The target is a DUF3293 domain-containing protein from Xanthomonadales; the sequence shown may be only one of its domains.

Target sequence: MPSPSQLLDLYRETSYDVRLPGGTRSSLRIGKPVPEFLRLWGRRDWPLLFISACNPHSKQLSADDNHDRTRTLLSRLDRSRLRRLVGVGRLANQAWRETSFLVAGLSLESADRLAVEFGQNAIVVAVNPLSTRLRLYRNEWRTRIDNDADIMWTGR

The site joins a strand surface to a neighbouring helix. Arginines (Arg19, Arg25, Arg71, Arg84) make much of it positively charged, while Leu74, Leu85, Val86, Val88 and Phe101 offer nonpolar ground. Pro21 and Gly22 form a loop at one edge.

The binder is a 66-residue minibinder, and the starting design is the first reference.

Starting binder: MKREEADSKVAVDADDGKRYYGYIYYDEDFDDVHVDVYDEDDELLNPFLADSIEEAEEEFRRKFRR

In silico complex, binder last:
């Protein structure tokens, strides 16, 4: 199992691709501005949140289990009636893919509850167009990871 | 992919008096079916996911049922 520091490096290297109508992609990256299309799509309904239900605690689940978790998350997001798109987290040169959703305007409090419910170590957040940050839920990692402007800690 | 290249297309006259369009695609990267949704003013609405094209058509009609 990767260390917290190794997992953080993977999150920084991950491309958080958002599927646009017709199948083209626009991507978020930790530490980078929000791409223009996604900024305009969000219509200033900050924050923009990129969230998955897959692989809780970074443990690989079966495709069927992740499919069911993804549909459960989608159903929860639909109740909010907030704008959303489908996304995928992926790493360069790897087959690994994690179905996700980009959501506009879900409060961070609500996002935190969803992320914890689905056992996620982190979500990707932009509270404005200037910087995309990683929001971490594993507070015990705080002593094992250097402070970084691209990381948001929850609680404490 | 352009709308004309969709694997299936559906449209419903909804209870709110508006017409909605669904463009249904199999996405082999996800091994899953995606539905792009537009209203009659060509505004992009939230997409669906489904397990099959038939399920996507049924869910689209159900969501916008008359």
């Amino acid at each position: 199992m990767p260390s917290p520091s190794q997992l953080l490096d993977l999150y920084r290297e991950t491309s958080y691709d958002v599927r646009l109508p017709g199948g083209t992609r626009s991507s978020l990256r930790i530490g980078k501005p929000v791409p223009e299309f996604l900024r305009l799509w969000g219509r200033r309904d900050w924050p923009l949140l990129f969230i998955s239900a897959c692989n809780p605690h970074s443990k690989q689940l079966s495709a069927d289990d992740n499919h069911d978790r993804t549909r459960t998350l989608l159903s929860r997001l639909d109740r909010s009636r907030l704008r959303r798109l489908v996304g995928v987290g992926r790493l360069a040169n790897q087959a690994w893919r994690e179905t996700s959703f980009l959501v506009a305007g879900l409060s961070l409090e609500s996002a935190d509850r969803l992320a914890v419910e689905f056992g996620q170590n982190a979500i990707v957040v932009a509270v404005n167009p200037l910087s995309t940050r990683l929001r971490l839920y594993r507070n015990e990692w705080r002593t094992r990871i250097d402070n970084d402007a691209d990381i948001m800690w929850t609680g404490r | 992919m352009k709308r004309e290249e969709a694997d299936s297309k559906v449209a419903v006259d909804a209870d709110d008096g508006k017409r909605y369009y669904g463009y249904i695609y199999y996405d082999e990267d996800f091994d899953d079916v995606h539905v792009d949704v537009y209203d009659e003013d060509d505004e992009l609405l939230n997409p669906f996911l489904a397990d099959s094209i038939e399920e996507a058509e049924e869910e689209f009609r159900r969501k916008f049922r008359r």

Structures here are computed, and so is every reported effect on binding: each rests on a calculated interface score, not an experiment. Whether any of these designs really binds is unknown.

### Step 1: Phe30Val/Asn46Glu

Q: Two binder loop residues change. Phe30 packs on the target's Gly87, Val88 and Thr99. Asn46 lies against Arg83 and Arg84, and its side chain hydrogen-bonds the backbone of Leu82 and Arg84. What happens with a smaller nonpolar residue at 30 and an acid at 46?

A: The modelled interaction gets much weaker, and the starting design remains the reference. The model finds no dependable placement for this variant, so no new contacts can be read. Losing the Asn46 amide may matter, but the pair cannot be separated.

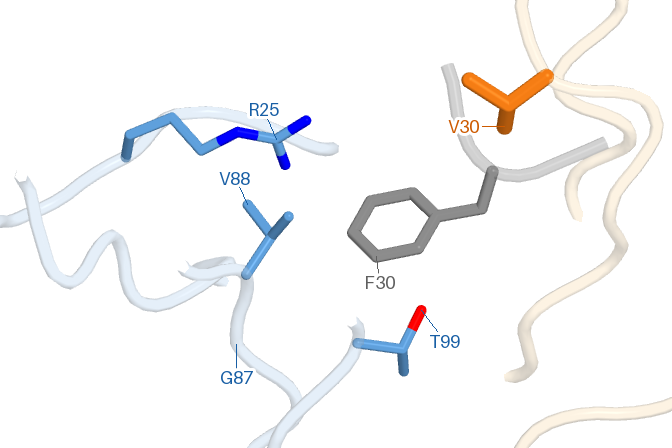
Phe30Val on the earlier design's pose, with target Arg25, Gly87, Val88 and Thr99; the old side chain is gray, the new one orange and the target's residues blue. Throughout, dashed lines are the polar contacts of just the one model drawn; the discussion ignores those that don't recur across predictions.

### Step 2: Tyr25Phe/Phe30Gly/Pro47Leu

Q: Tyr25, on strand 2, only grazes target Arg19 and Gly22. Phe30 has the contacts described above. Pro47, in a loop, packs on Leu85, and its backbone hydrogen-bonds Arg84. How does the binder fare with all three replaced?

A: It is far less likely to bind, by the model, and the reference stands. Again there is no trustworthy pose to inspect. Glycine has no side chain to cover Val88, which is one plausible cause among three replacements.

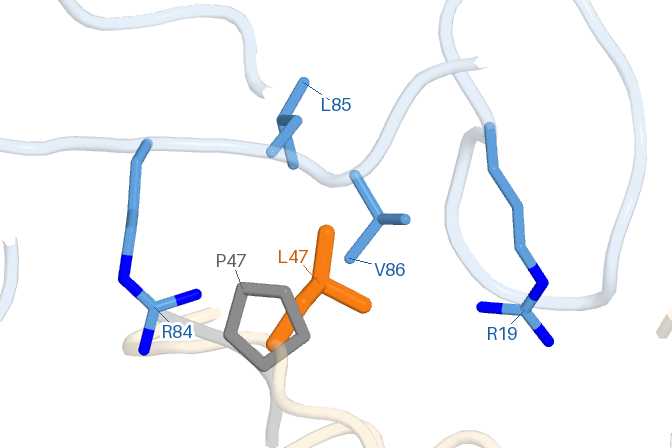
Pro47Leu on the earlier design's pose, with target Arg19, Arg84, Leu85 and Val86.

### Step 3: Ala50Asp

Q: Ala50, on strand 4, makes only slight contact with target Arg71. Could an acid do more beside that arginine?

A: This variant comes out far behind in the prediction, so Ala50 stays. Asp50 gains a backbone hydrogen bond to Arg71, but elsewhere Met1 loses its packing on Gly22 and Asp36 its hydrogen bond to the Gly22 backbone. Opposite charges should attract here, so the contacts only partly explain so large a drop.

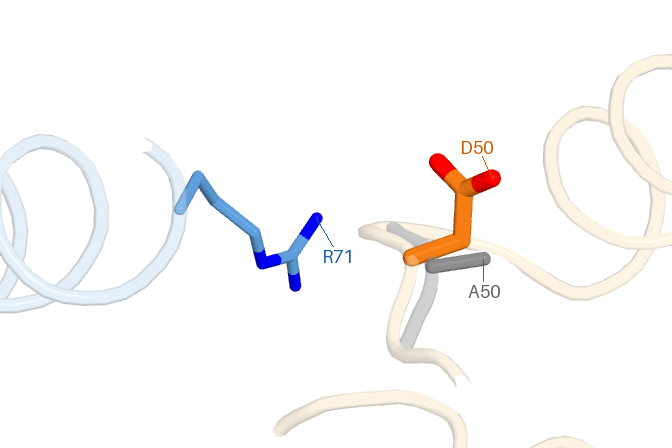
Ala50Asp beside target Arg71.

### Step 4: Leu44Asn/Leu49Lys/Ala50Val

Q: Leu44, in a loop, packs on target Pro21. Leu49, on strand 4, packs on Arg71, Leu74, Val86 and Phe101. Its neighbour Ala50 grazes Arg71. What does this mixed set do?

A: The modelled interaction gets weaker, and none of the three is kept. Asn44 still packs on Pro21 and Val50 still grazes Arg71, but Lys49 reaches only Val86 and Thr99. Asp27 also loses its salt bridge with Arg19. A likely factor is the positive charge of Lys49 in a largely nonpolar pocket with an arginine nearby, though the replacements came together.

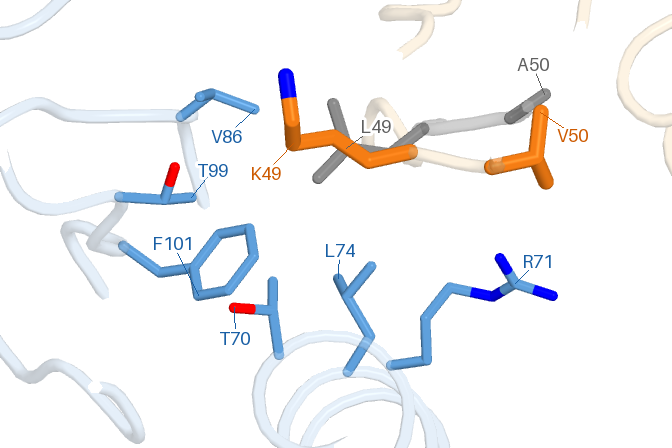
Leu49Lys and Ala50Val, with target Thr70, Arg71, Leu74, Val86, Thr99 and Phe101.

### Step 5: Pro47Glu

Q: Pro47 returns, this time alone. It packs on target Leu85 and hydrogen-bonds Arg84 through its backbone. Does glutamate suit a spot next to an arginine?

A: By the model, the variant is far less likely to bind, and Pro47 is retained. No reliable pose emerges, so the contacts cannot say why. One inference is that a charged side chain is a poor partner for Leu85, whatever it might offer Arg84.

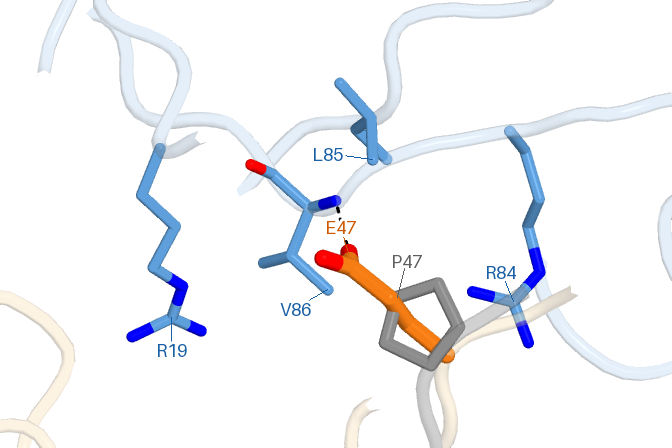
Pro47Glu, with target Arg19, Arg84, Leu85 and Val86.

### Step 6: Lys2Pro/Asp32Met/Asp36Glu

Q: Lys2, in a loop, has no steady target contact. On strand 3, Asp32 forms a salt bridge with Arg71, while Asp36 forms one with Arg19, packs on Pro21 and hydrogen-bonds the Gly22 backbone. What follows when two acids change and the loop gains a proline?

A: The variant comes out ahead in the prediction, and all three replacements enter the reference. Pro2 now packs on Gly22, and Met32 lies against His67 and Arg71. Glu36 merely grazes Leu20 and Pro21, while Asp29 gains a salt bridge with Arg19. Met32's nonpolar surface may repay the lost salt bridge, but the gain belongs to the set.

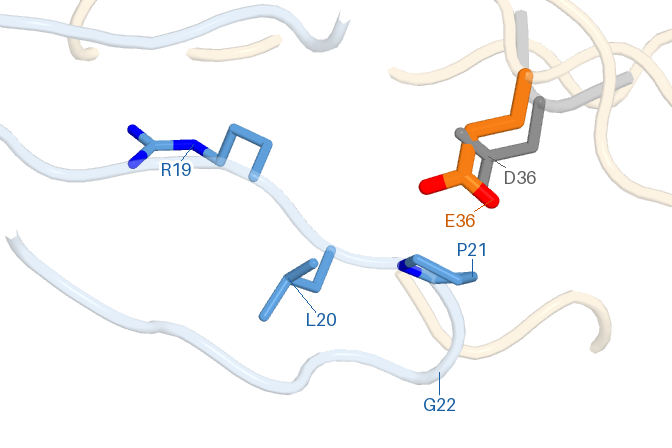
Asp36Glu, with target Arg19, Leu20, Pro21 and Gly22.

### Step 7: Gly17Glu/Phe30Gly/Pro47Thr

Q: Gly17, on strand 2, has no steady target contact. In the new reference, Phe30 packs on Arg19, Val86, Gly87, Val88 and Thr99, with a backbone hydrogen bond to His67. Pro47 packs on Arg84, Leu85 and Val86 and keeps its backbone bond to Arg84. What do these replacements do?

A: The modelled interaction becomes much weaker, and the reference is unchanged. Thr47 holds on to Arg84, Leu85 and Val86, and Glu17 touches nothing steadily. Gly30 loses every steady contact, and Asp27 and Asp29 lose their salt bridges with Arg19. The missing side chain at 30 is a reasonable suspect, not a proven one.

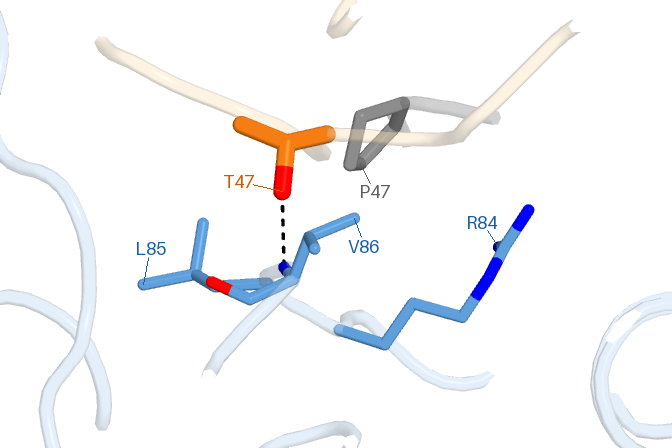
Pro47Thr, with target Arg84, Leu85 and Val86.

### Step 8: Leu44Ala

Q: Leu44 packs on target Pro21 from its loop. Does trimming it to alanine, with nothing else altered, cost anything?

A: The trimmed binder is more likely to bind, by the model, and Ala44 joins the reference. Ala44 still packs on Pro21, and the side chain of Tyr38 now hydrogen-bonds the Gly22 backbone. The smaller residue may leave more room at this edge.

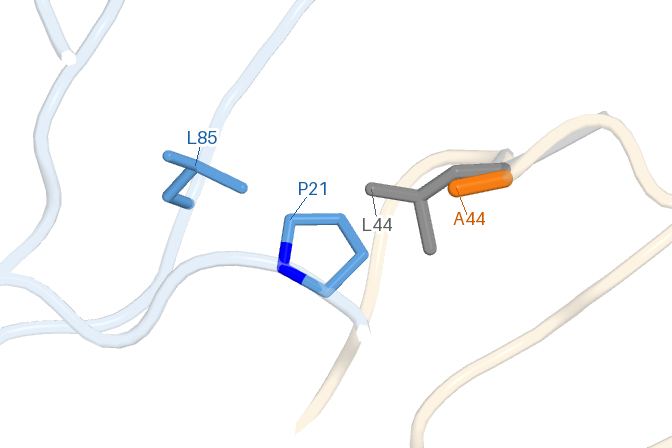
Leu44Ala, with target Pro21 and Leu85.

### Step 9: Glu55Ser

Q: Glu55, on the binder's helix, forms a salt bridge with target Arg71. How much does the prediction depend on it?

A: Hardly at all: the variant comes out level with the reference, which keeps Glu55. Ser55 makes no steady target contact. Asp51 also pairs with Arg71 in the starting design, which may be why losing one acid here costs so little.

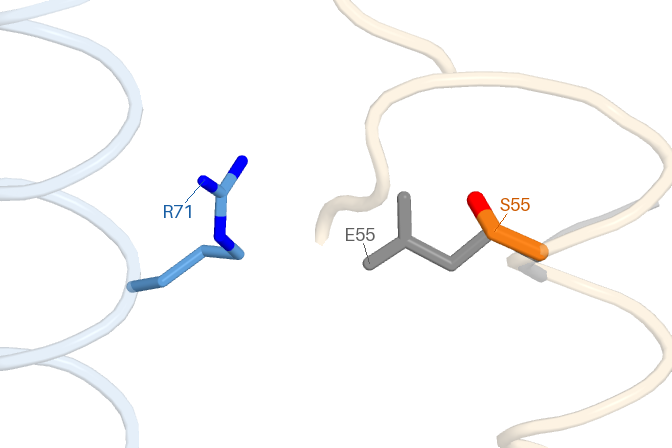
Glu55Ser near target Arg71.

### Step 10: Met1Arg/Phe30Trp

Q: Met1, in a loop, grazes target Gly22 and Gly23. Phe30 packs on Arg19, Val86, Gly87, Val88 and Thr99. Would a larger aromatic at 30, with an arginine at 1, improve the fit?

A: The pair falls far behind in the prediction and is dropped. Trp30 spreads over Asp17, Val18, Arg19, Arg25, Val86, Gly87 and Val88, yet Asp29 loses its salt bridge with Arg19 and its packing on Val88 and Arg97. Perhaps the bulk of tryptophan disturbs its neighbour; Arg1 also adds positive charge near Arg19.

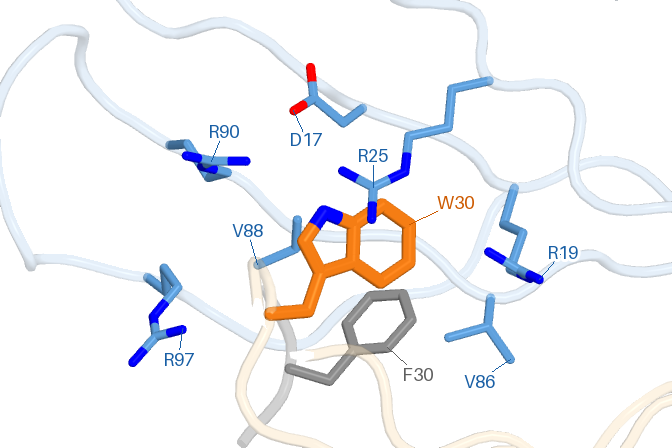
Phe30Trp, with the old binder laid onto the new pose and target Asp17, Arg19, Arg25, Val86, Val88, Arg90 and Arg97.

### Step 11: Phe30Leu/Glu36Asp

Q: Phe30 still has its broad nonpolar contact. Glu36, on strand 3, hydrogen-bonds the Gly22 backbone through its side chain. What if both side chains shrink?

A: The prediction is essentially unmoved, and the reference keeps Phe30 and Glu36. Leu30 packs on just Val88 and Thr99, while Asp36 has no steady contact. A compact nonpolar residue at 30 thus seems tolerable, although one replacement could be masking the other.

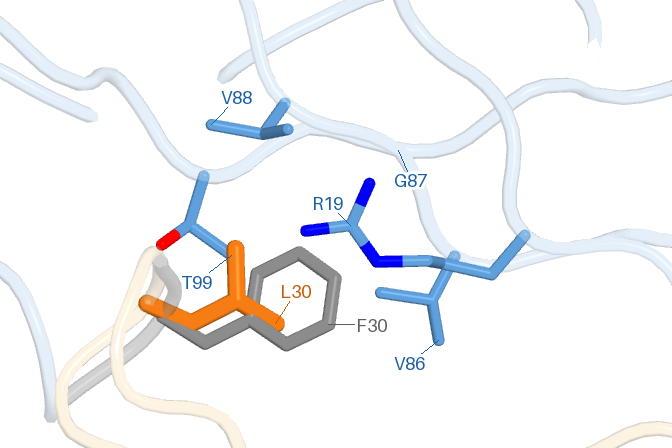
Phe30Leu, with target Arg19, Val86, Gly87, Val88 and Thr99.

### Step 12: Asp29Leu/Tyr38Leu/Leu49Tyr

Q: Asp29, in a loop, forms salt bridges with target Arg19, Arg90 and Arg97 and packs on Val88 and Arg97. Tyr38, on strand 3, hydrogen-bonds the Gly22 backbone. Leu49 packs on Val86 and Phe101. What becomes of this network?

A: The modelled interaction gets much weaker, so all three original residues stay. Leu29 packs on Arg25 and Arg90 but has no charge to pair with them. Leu38 has no steady contact, and Tyr49 keeps only Val86. Losing the acid among several arginines probably hurts, though its share is unknown.

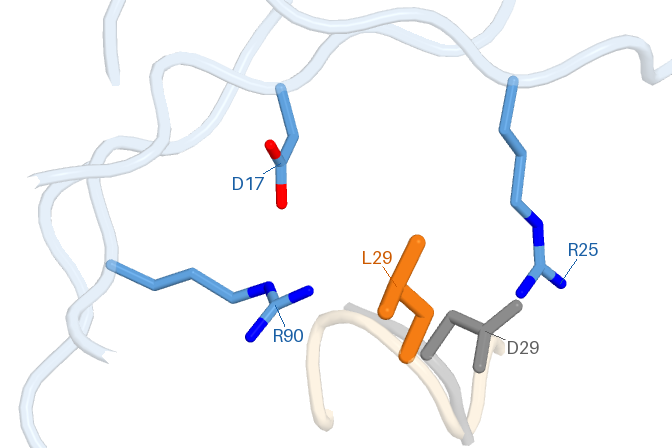
Asp29Leu, with the old binder laid onto the new pose and target Asp17, Arg25 and Arg90.

### Step 13: Asp29Glu/Asp31Asn/Asn46Phe

Q: Asp29 keeps its charge but lengthens. Asp31, on strand 3, packs on target His67 and hydrogen-bonds it through its backbone. Asn46 has the Leu82, Arg83 and Arg84 contacts seen earlier. Is this set gentler?

A: It is far less likely to bind, by the model, and the reference holds. No pose is reliable enough to interpret. Phenylalanine cannot replace the polar bonds of Asn46, but the contacts cannot show which replacement matters most.

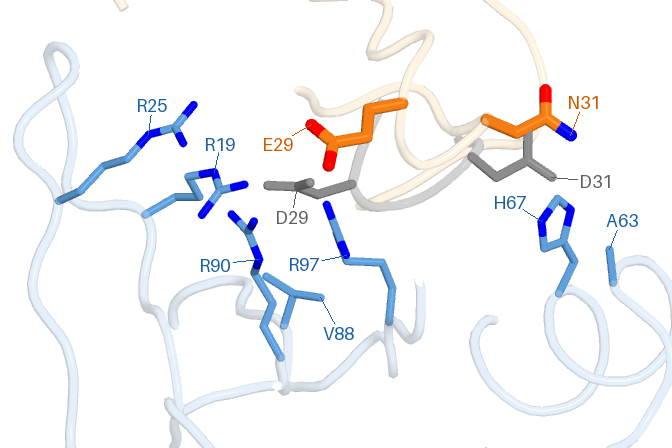
Asp29Glu and Asp31Asn on the earlier design's pose, with target Arg19, Arg25, Ala63, His67, Val88, Arg90 and Arg97.

### Step 14: Glu36Lys/Asp51Glu

Q: Glu36 hydrogen-bonds the Gly22 backbone. Asp51, in a loop, hydrogen-bonds His67 and forms a salt bridge with Arg71. What do a reversed charge at 36 and a longer acid at 51 bring?

A: A large setback in the prediction; neither is adopted. The binder takes up a different pose, and neither new residue has a steady contact. Lys36 puts positive charge near Arg19, a plausible source of repulsion, but Asp51Glu may contribute too.

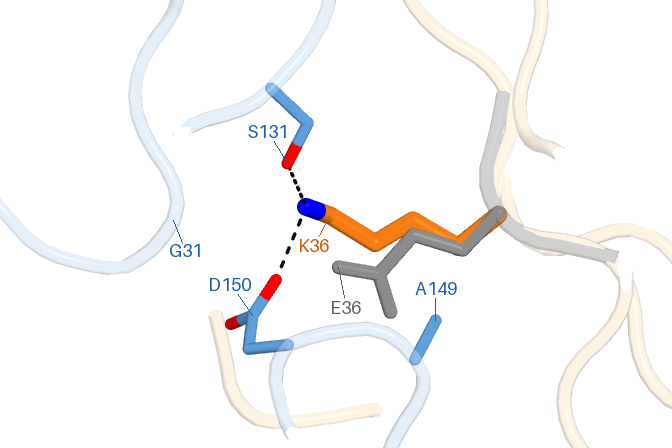
Glu36Lys, with the old binder laid onto the new pose and target Gly31, Ser131, Ala149 and Asp150.

### Step 15: Phe30Ile/Lys63Arg

Q: Phe30 again packs on Arg19, Val86, Gly87, Val88 and Thr99. Lys63, on the helix, forms a salt bridge with target Asp78 but sits close to the like-charged Arg84. How do a branched aliphatic and a swap of one basic residue for another compare?

A: The variant comes out ahead in the prediction, and both replacements join the reference. Ile30 packs on Val88 and Thr99 only, Arg63 keeps the same contacts as Lys63, and Glu36 now also packs on Pro21. Compact nonpolar packing at 30 may suit Val88, but the credit is shared.

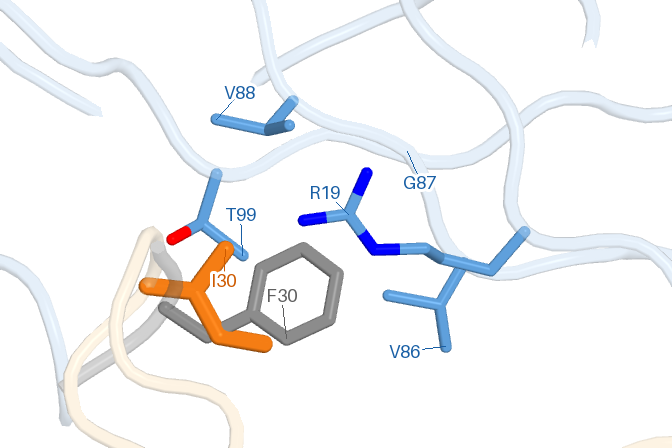
Phe30Ile, with target Arg19, Val86, Gly87, Val88 and Thr99.

### Step 16: Glu36Phe/Pro47Tyr

Q: Glu36 packs on target Pro21 and hydrogen-bonds the Gly22 backbone. Pro47 packs on Arg84, Leu85 and Val86, with its backbone bonded to Arg84. Can two aromatics take over?

A: The modelled interaction weakens greatly, and the reference remains as it was. The model offers no dependable pose. Phe36 cannot make the polar bond that Glu36 makes, yet the effect cannot be assigned to either position.

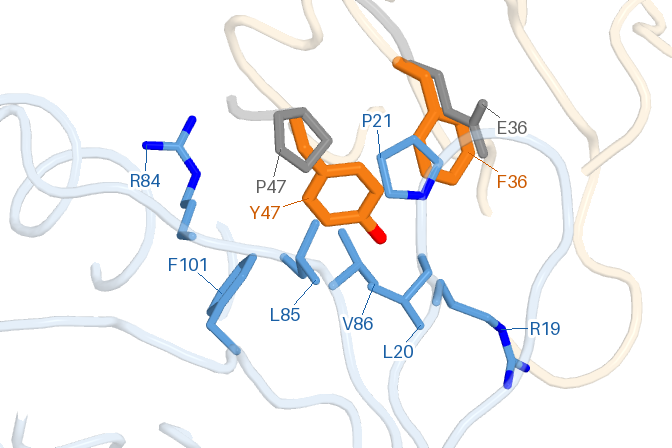
Pro47Tyr and Glu36Phe on the earlier design's pose, with target Arg19, Leu20, Pro21, Arg84, Leu85, Val86 and Phe101.

### The overall best

The best design is the reference from step 15. It carries Lys2Pro, Phe30Ile, Asp32Met, Asp36Glu, Leu44Ala and Lys63Arg, and comes out far ahead of the starting design in the prediction.

Final binder: MPREEADSKVAVDADDGKRYYGYIYYDEDIDMVHVEVYDEDDEALNPFLADSIEEAEEEFRRRFRR

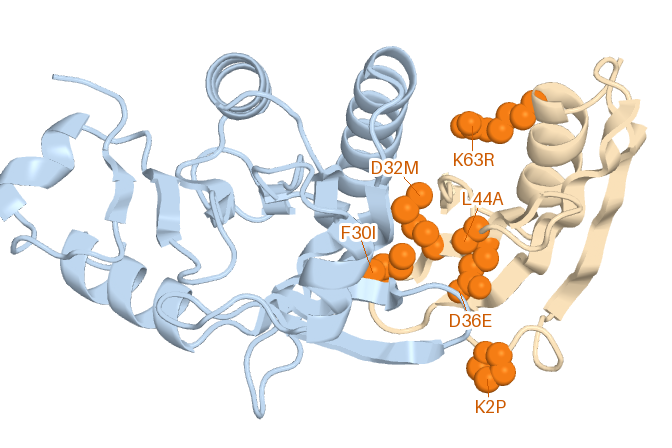
The whole final complex, with the target pale blue, the binder pale orange and the side chains that differ from the start as orange spheres.

### What this target wants from a binder

The predictions favor acids facing the arginines. Asp29 pairs with Arg19, Arg90 and Arg97, and Asp51 with Arg71 and His67; every set that alters either one fares far worse, though never in isolation. Not every salt bridge counts equally: Glu55 can go at no predicted cost, and Asp32 gives way to Met32 within a favorable set.

Position 30 favors a compact nonpolar side chain. Isoleucine appears in a gain and leucine in a tie, while sets with glycine or tryptophan fall far behind. Valine does too, but alongside Asn46Glu, so it remains unsettled. Leu49 likewise looks best left nonpolar against Val86 and Phe101, since the sets bringing lysine or tyrosine there lose ground.

Around the Pro21 and Gly22 edge, the predictions favor small Ala44, supported by a single replacement, and an acid at 36. Lysine and phenylalanine at 36 appear only in poor sets.

Pro47 and Asn46 hold the stretch from Leu82 to Val86. Glutamate at 47 is strongly disfavored on its own, and leucine, threonine and tyrosine occur only in sets that fare far worse. Asn46 is best kept for its polar bonds, with the same caution about combined replacements. Ala50 should stay small and uncharged: aspartate alone is costly there, even beside Arg71.